Researcher: The target is a DUF2147 domain-containing protein from Acinetobacter: MKQGLLFSVALMSISVLSATTAWSIELDGTKWQAMNEKTGKPLNIIQFYKDKNGNYAGKVAQVSEPKNIPVCTTCSGELKGKNLQGMTLIRNLKKSTDNKYTEGSVIDPASSRTYRLNVETSPNGQQLKLRGYIGTPALAGTQIWNRVK

The starting design is a 92-residue minibinder: SIPALFRRAKRRTRRTRKGGYRYEFEFRFRRVDGRLRVTATVTRVDEATGERRRFRIVYEFSLEGELLNIDQDPDAPAQATNLADEQLAALA

In silico complex, binder last:
């Protein structure tokens, strides 16, 4: 009769195996402060969300312009003079590892250019490293965004 | 590499055609305030009408060649800016 529970006692090491799951943050719902790399000034706050296909996108959760005049005068093309609130600027990021997301794209509102985008979360989940490419790898840059509430 | 462009020459000119337009790109390379600046003057000629337009794009890189910023004329067409990027990348 003491047998059926031997499985649970003898397999305490199974419980230890379940404790080996790696730490990672869930990107869905998180908010990040975009920065102007030239001036060091804060730009829009970007919120990530998971799309219908299980990929990740990023929308403008808060514009940097004043609330009473929330229009982008520094934007180009069709975005000039528009309120960017709620607009999706990052698309199609595919989770490749616990902390890496690849094959995405981002529109820079100032230039209206689309960059290929790779994103990596820091171990403590408080920084986001964004690597963007226009054209070939010769035109590439990295940004660091800090997490916000 | 982007930094190597700033050691070789202060100016480069490139030409291409696309979509019924003829393009001329003049790239100027300057070190400014601890950054590498590329100013592109883009001249576009409509081959059917002869209409000319000019656009300006300013790229800024770190001394290590990391792209930091792009400023451009707000009415620059996407074709013109895409071609300028390709021409600059080909020089690097």
């Amino acid at each position: 009769m003491k047998q059926g529970l031997l499985f649970s006692v003898a397999l305490m090491s199974i419980s230890v195996l379940s404790a080996t799951t790696a730490w990672s943050i869930e990107l869905d719902g998180t908010k990040w402060q975009a920065m102007n790399e030239k001036t060091g000034k804060p730009l829009n706050i970007i919120q990530f969300y998971k799309d219908k296909n299980g990929n990740y996108a990023g929308k403008v959760a808060q514009v940097s312009e004043p609330k009473n005049i929330p229009v982008c005068t520094t934007c180009s093309g069709e975005l000039k003079g528009k309120n960017l609130q709620g607009m999706t600027l990052i698309r199609n990021l595919k989770k490749s590892t616990d902390n890496k997301y690849t094959e995405g794209s981002v529109i820079d509102p100032a230039s209206s250019r689309t960059y290929r985008l790779n994103v990596e979360t820091s171990p403590n989940g408080q920084q986001l490293k964004l690597r963007g490419y226009i054209g070939t790898p010769a035109l590439a840059g990295t940004q660091i965004w800090n997490r916000v509430k | 590499s982007i930094p190597a462009l700033f050691r070789r020459a202060k100016r480069r000119t490139r030409r291409t055609r696309k979509g019924g337009y003829r393009y001329e790109f003049e790239f100027r390379f300057r070190r400014v305030d601890g950054r590498l600046r590329v100013t592109a003057t883009v001249t576009r000629v409509d081959e059917a009408t002869g209409e000319r337009r000019r656009f300006r794009i300013v790229y800024e890189f770190s001394l290590e060649g990391e792209l930091l910023n792009i400023d451009q004329d707000p009415d620059a067409p996407a074709q013109a800016t895409n071609l300028a990027d390709e021409q600059l990348a080909a020089l690097a």

Where do they meet?

Modeller: The site combines strands and loops, with the target's positively charged Lys38, Arg113 and Arg131 alongside its hydrophobic Leu139. Every structure and effect I describe is computed, not measured. Changes always refer to the binder, and residues labelled "target" belong to its partner.

Researcher: What is the expected effect of the first round, Glu60Arg, Ile70Val and Leu88Lys?

Modeller: It is expected to diminish binding sharply, and no reliable pose emerges. In the starting design, Glu60 on strand 4 forms a salt bridge with target Lys38, Ile70 rests against target Arg113, and Leu88 grazes target Leu139. Adding positive charge to this site while trimming hydrophobic surface plausibly hurts.

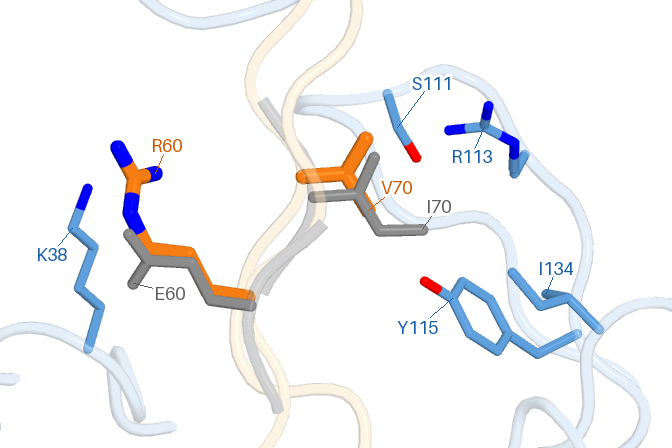
Ile70Val and Glu60Arg on the earlier pose near target Lys38 and Arg113, with old side chains gray, new ones orange and target residues blue. Here and below, any dashes link polar atoms that lie close in one sampled model; the text counts only contacts that most of the models share.

Researcher: How do Leu68Ile and Leu88Ala alter binding?

Modeller: They leave predicted binding about as is. On strand 5, Ile68 sits more firmly against target Glu37 than leucine does, while Ala88 in helix 2 gives up a marginal contact with target Leu139. The starting design remains the current lead.

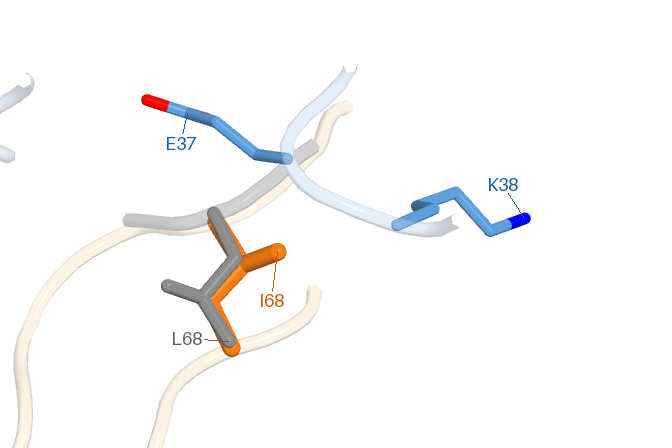
Leu68Ile beside target Glu37 and Lys38.

Researcher: Do Leu68Ile, Asp71Pro and Asp85Glu impair binding?

Modeller: Yes, predicted binding is impaired. Glu85 keeps the salt bridge to target Arg113, but Pro71 loses the one to target Lys38, and neighbouring Gln72 loses its hydrogen bonds to target Ser111 and Arg113. Proline lacks a backbone NH and may distort strand 5.

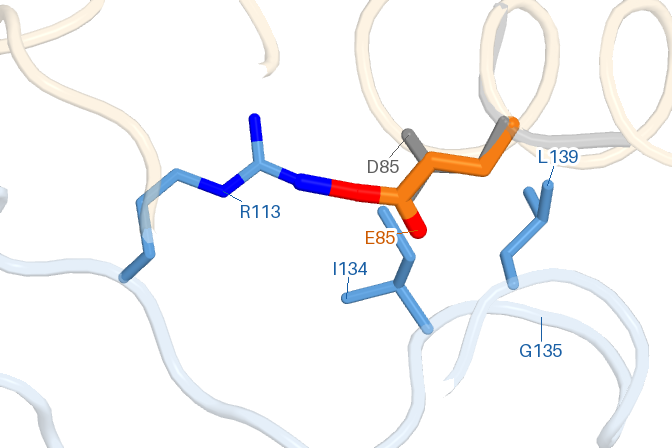
Asp85Glu near target Arg113 and Ile134, with the old binder laid onto the new pose.

Researcher: Would dropping Phe61Leu, Glu66Arg and Ala89Ser mean missing a better binder?

Modeller: No, drop them; predicted binding declines. Leu61 only brushes target Leu139, where phenylalanine packs. Loop residue 66 trades its salt bridge with target Arg131 for one with target Glu37, and Glu60 loses its own to target Lys38. Ser89's new hydrogen bonds to the target backbone apparently don't compensate.

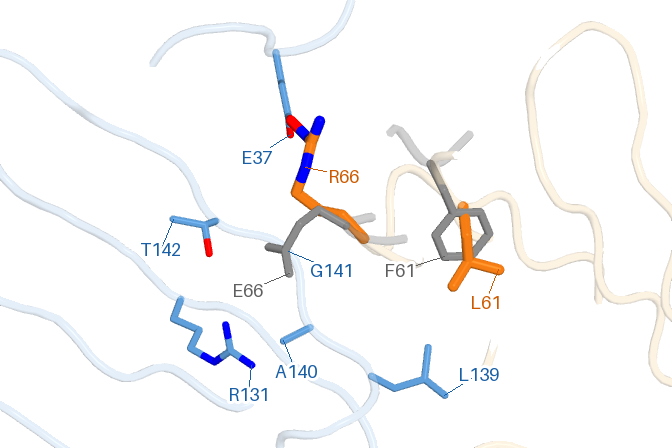
Glu66Arg and Phe61Leu with target Glu37, Arg131 and Leu139.

Researcher: If Pro74Asp and Thr81Ser were the only differences, would binding stay the same?

Modeller: No, it is predicted to increase, making this the current lead. Loop residue 74 exchanges a backbone hydrogen bond with target Gly77 for a salt bridge with target Lys80. Ser81 still lies against target Arg113, and Gln72 now packs there too. The new charge pair is a likely contributor, though neither change is tested alone.

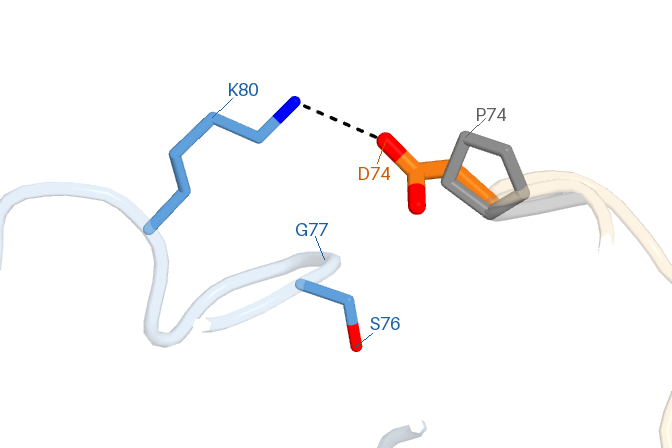
Pro74Asp near target Gly77 and Lys80, with the old binder laid onto the new pose.

Researcher: Would Leu67Ala, Asp85Ser and Leu88Asn tighten or loosen the grip?

Modeller: Loosen it greatly, by prediction, leaving no dependable pose. In the current lead, both leucines cover target Leu139, and Asp85 pairs with target Arg113. Smaller or polar replacements would strip away hydrophobic cover and a salt bridge together.

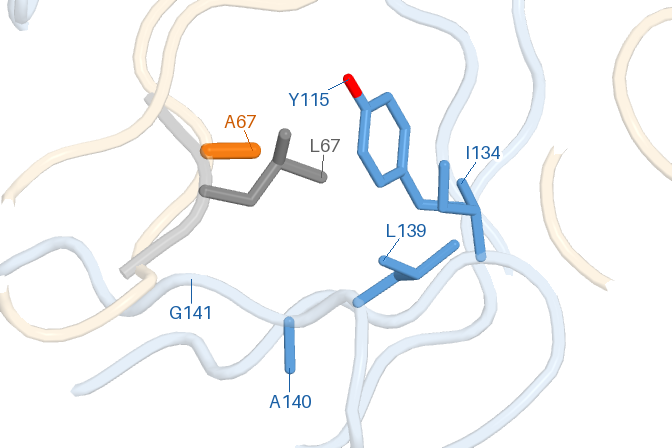
Leu67Ala on the earlier pose, near target Leu139 and Ala140.

Researcher: What should I expect from Ile2Met, Gly65Ala and Asp85Pro?

Modeller: Much weaker predicted binding, with the pose unresolved. Ile2 normally contacts target Leu139, and Gly65 skims target Ala140. Proline at 85 removes the charge facing target Arg113 and could also kink helix 2.

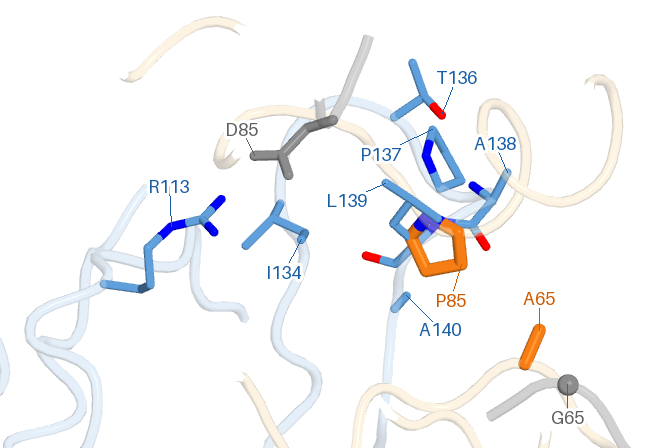
Asp85Pro and Gly65Ala on the earlier pose, near target Arg113, Ile134 and Ala140.

Researcher: Briefly, what do Asn69Ser, Ser81Lys and Ala92Thr do to binding?

Modeller: They boost predicted binding, and all three carry forward. Ser69 has less contact with target Lys38 than asparagine, Thr92 just reaches target Ala138, and Leu67 shifts from target Leu139 to target Tyr115. Lys81 packs against target Arg113 despite their like charges. These contacts don't readily explain the gain.

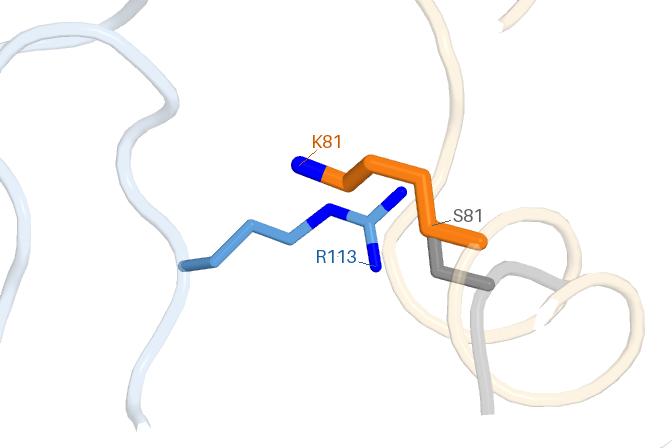
Ser81Lys beside target Arg113.

Researcher: Do Gln79Glu and Glu86Asp harm binding?

Modeller: No, predicted binding is left intact. Neither helix 2 position holds a lasting target contact before or after, so the current lead stays.

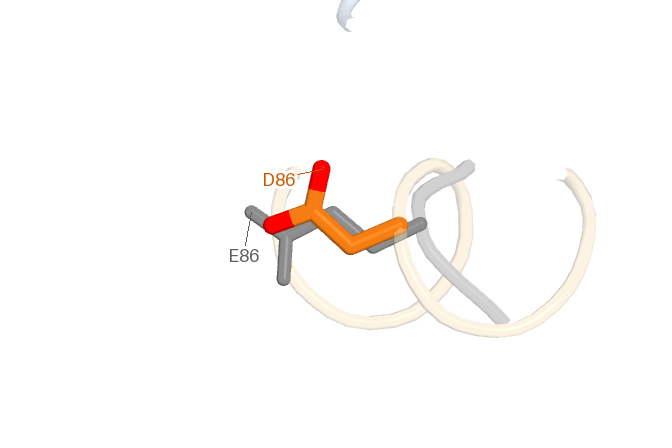
Glu86Asp, with no target residue close enough to draw.

Researcher: I'm tempted to skip Val38Ile and Ala78Gln. Would I miss a better binder?

Modeller: No, this variant is predicted to bind about the same and isn't adopted. The binder's position 38, on strand 3, stays clear of the target. Gln78 adds a hydrogen bond to the backbone of target Ser112, to no evident benefit.

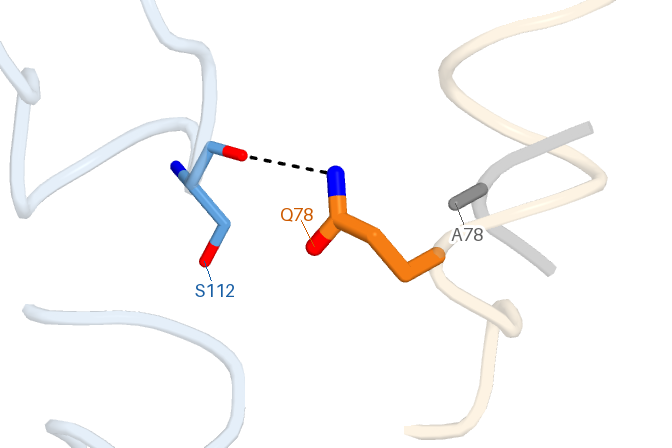
Ala78Gln beside target Ser112.

Researcher: With only Leu68Tyr, Gln72Ile and Asp74Arg changed, would binding hold steady?

Modeller: No, it is predicted to fall steeply, and the binder can't be placed reliably. Tyrosine adds bulk where Leu68 meets target Lys38. Isoleucine's side chain cannot replace Gln72's hydrogen bonds to target Ser111 and Arg113, and Arg74 would turn attraction to target Lys80 into repulsion.

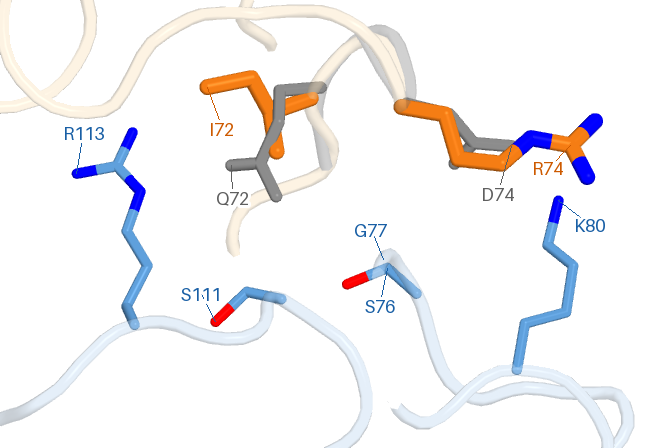
Gln72Ile and Asp74Arg on the earlier pose, near target Lys80, Ser111 and Arg113.

Researcher: Would Ala4Ser, Lys18Asp and Glu86Asp make the grip tighter or looser?

Modeller: Tighter, in the prediction, so this becomes the current lead. Positions 4 and 18 stay off the interface. Asp86 gains a hydrogen bond to the backbone of target Thr136, while Tyr59 settles against target Leu139 and Ala89 against target Pro137. Glu86Asp brings no gain when paired with Gln79Glu, so I can't credit it alone.

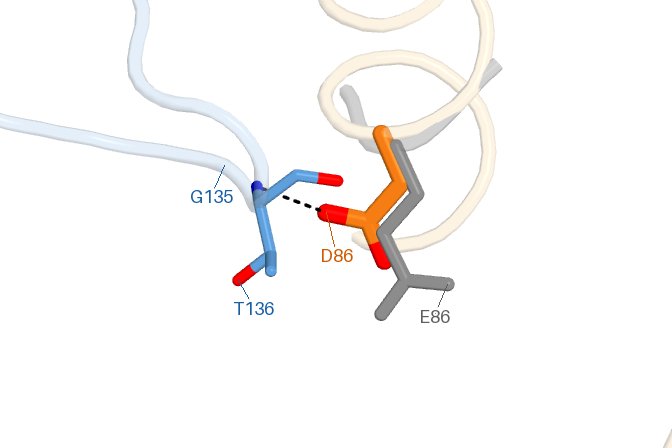
Glu86Asp beside target Gly135 and Thr136.

Researcher: What effect is expected from Tyr59His and Glu60Leu?

Modeller: A large expected drop in binding, with no trustworthy pose. On strand 4, histidine offers target Leu139 less hydrophobic surface than tyrosine. Glu60 now merely packs against target Lys38, but leucine would still remove a complementary charge nearby.

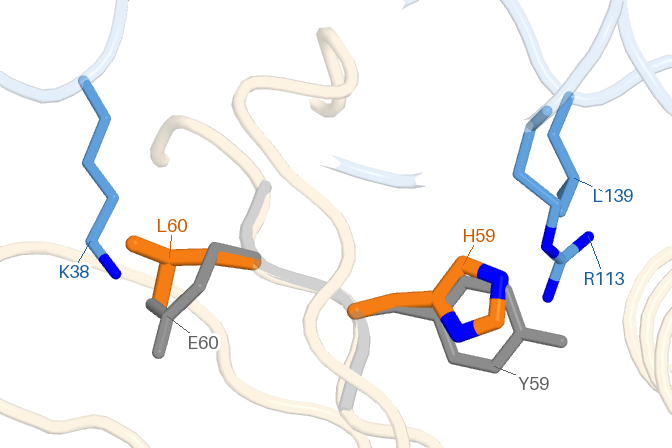
Tyr59His and Glu60Leu on the earlier pose, near target Lys38 and Leu139.

Researcher: How do Val38Ile, Phe61Ala and Ala78Gln affect binding?

Modeller: They erode predicted binding severely, and the pose becomes uncertain. Val38Ile and Ala78Gln are tolerated together on the previous lead, which points to Phe61Ala. Phe61 only grazes target Leu139 here, so its ring may matter more for supporting the binder's own fold.

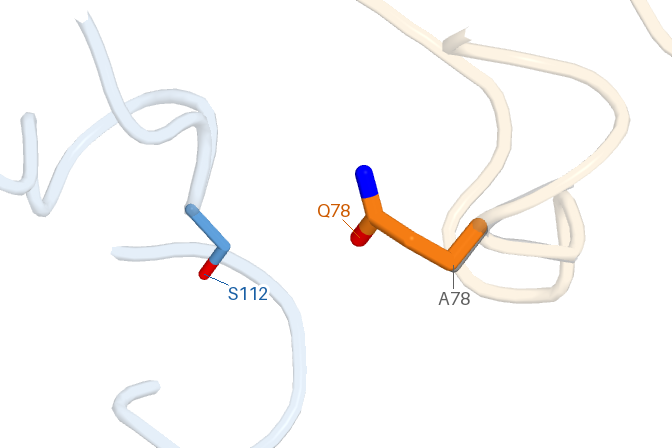
Ala78Gln on the earlier pose, beside target Ser112.

Researcher: Do Ile57Val, Glu60Lys and Glu66Pro impair binding?

Modeller: Yes, predicted binding is badly impaired, without a credible pose. Ile57 has little contact with target Arg113 to lose, but Lys60 would put a like charge beside target Lys38. Proline would remove Glu66's salt bridge to target Arg131 and its hydrogen bonds to target Thr142.

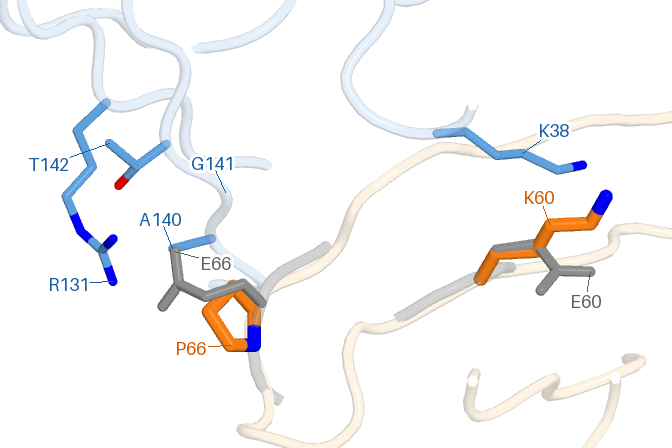
Glu66Pro and Glu60Lys on the earlier pose, near target Lys38, Arg131 and Thr142.

Researcher: If I leave out Pro3Leu, Ser69Asn and Lys81Gln, do I lose a better binder?

Modeller: No, leave them out; predicted binding declines sharply. Position 3 stays away from the target, and 69 still only skims target Lys38. Gln81 replaces a like-charge encounter with a hydrogen bond to target Arg113, which looks favourable. However, Arg35 loses its hydrogen bond to the backbone of target Lys38, and Tyr59 and Leu67 leave target Leu139 and Tyr115 for target Ile134. That rearrangement may be the cost.

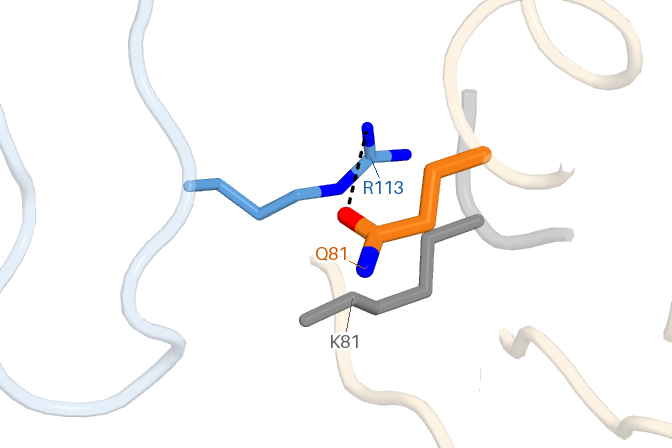
Lys81Gln beside target Arg113.

Researcher: Which design comes out best overall?

Modeller: The round twelve design, predicted to bind far better than the start, with a confidently modelled interface. It carries Ala4Ser, Lys18Asp, Asn69Ser, Pro74Asp, Thr81Lys, Glu86Asp and Ala92Thr: SIPSLFRRAKRRTRRTRDGGYRYEFEFRFRRVDGRLRVTATVTRVDEATGERRRFRIVYEFSLEGELLSIDQDDDAPAQAKNLADDQLAALT

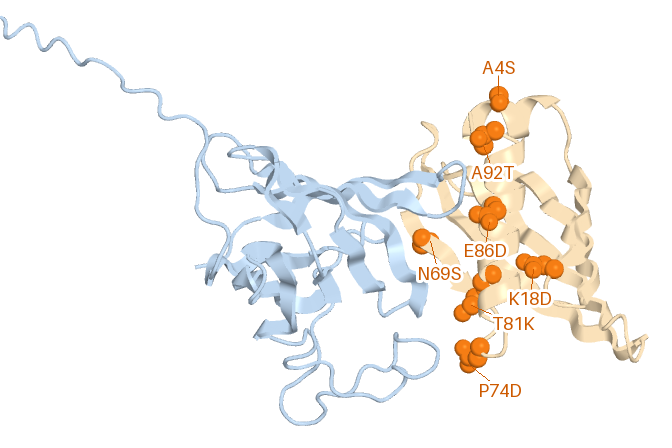
The final complex, with the target pale blue, the binder pale orange and side chains that differ from the start as orange spheres.

Researcher: So what does this target want from a binder?

Modeller: The predictions favour acidic side chains facing its positive charges: Glu60 by target Lys38, Glu66 at target Arg131, Asp74 at target Lys80 and Asp85 at target Arg113. Arg35, Gln72 and Asp86 supply hydrogen bonds to the target backbone. Hydrophobic packing comes from Tyr59, Leu88 and Ala89 around target Leu139, Leu67 on target Tyr115, and Ile70 on target Arg113 and Ile134, probably with support from Phe61. Position 88 tolerates alanine in the starting design, and Lys81 shows that a positive charge can fit at this interface.

The predictions disfavour variants that reverse or remove the charges at 60, 66, 74 or 85, put proline at 66, 71 or 85, or shrink Phe61 or Leu67. Because the changes come in groups, each preference for a single position remains an inference.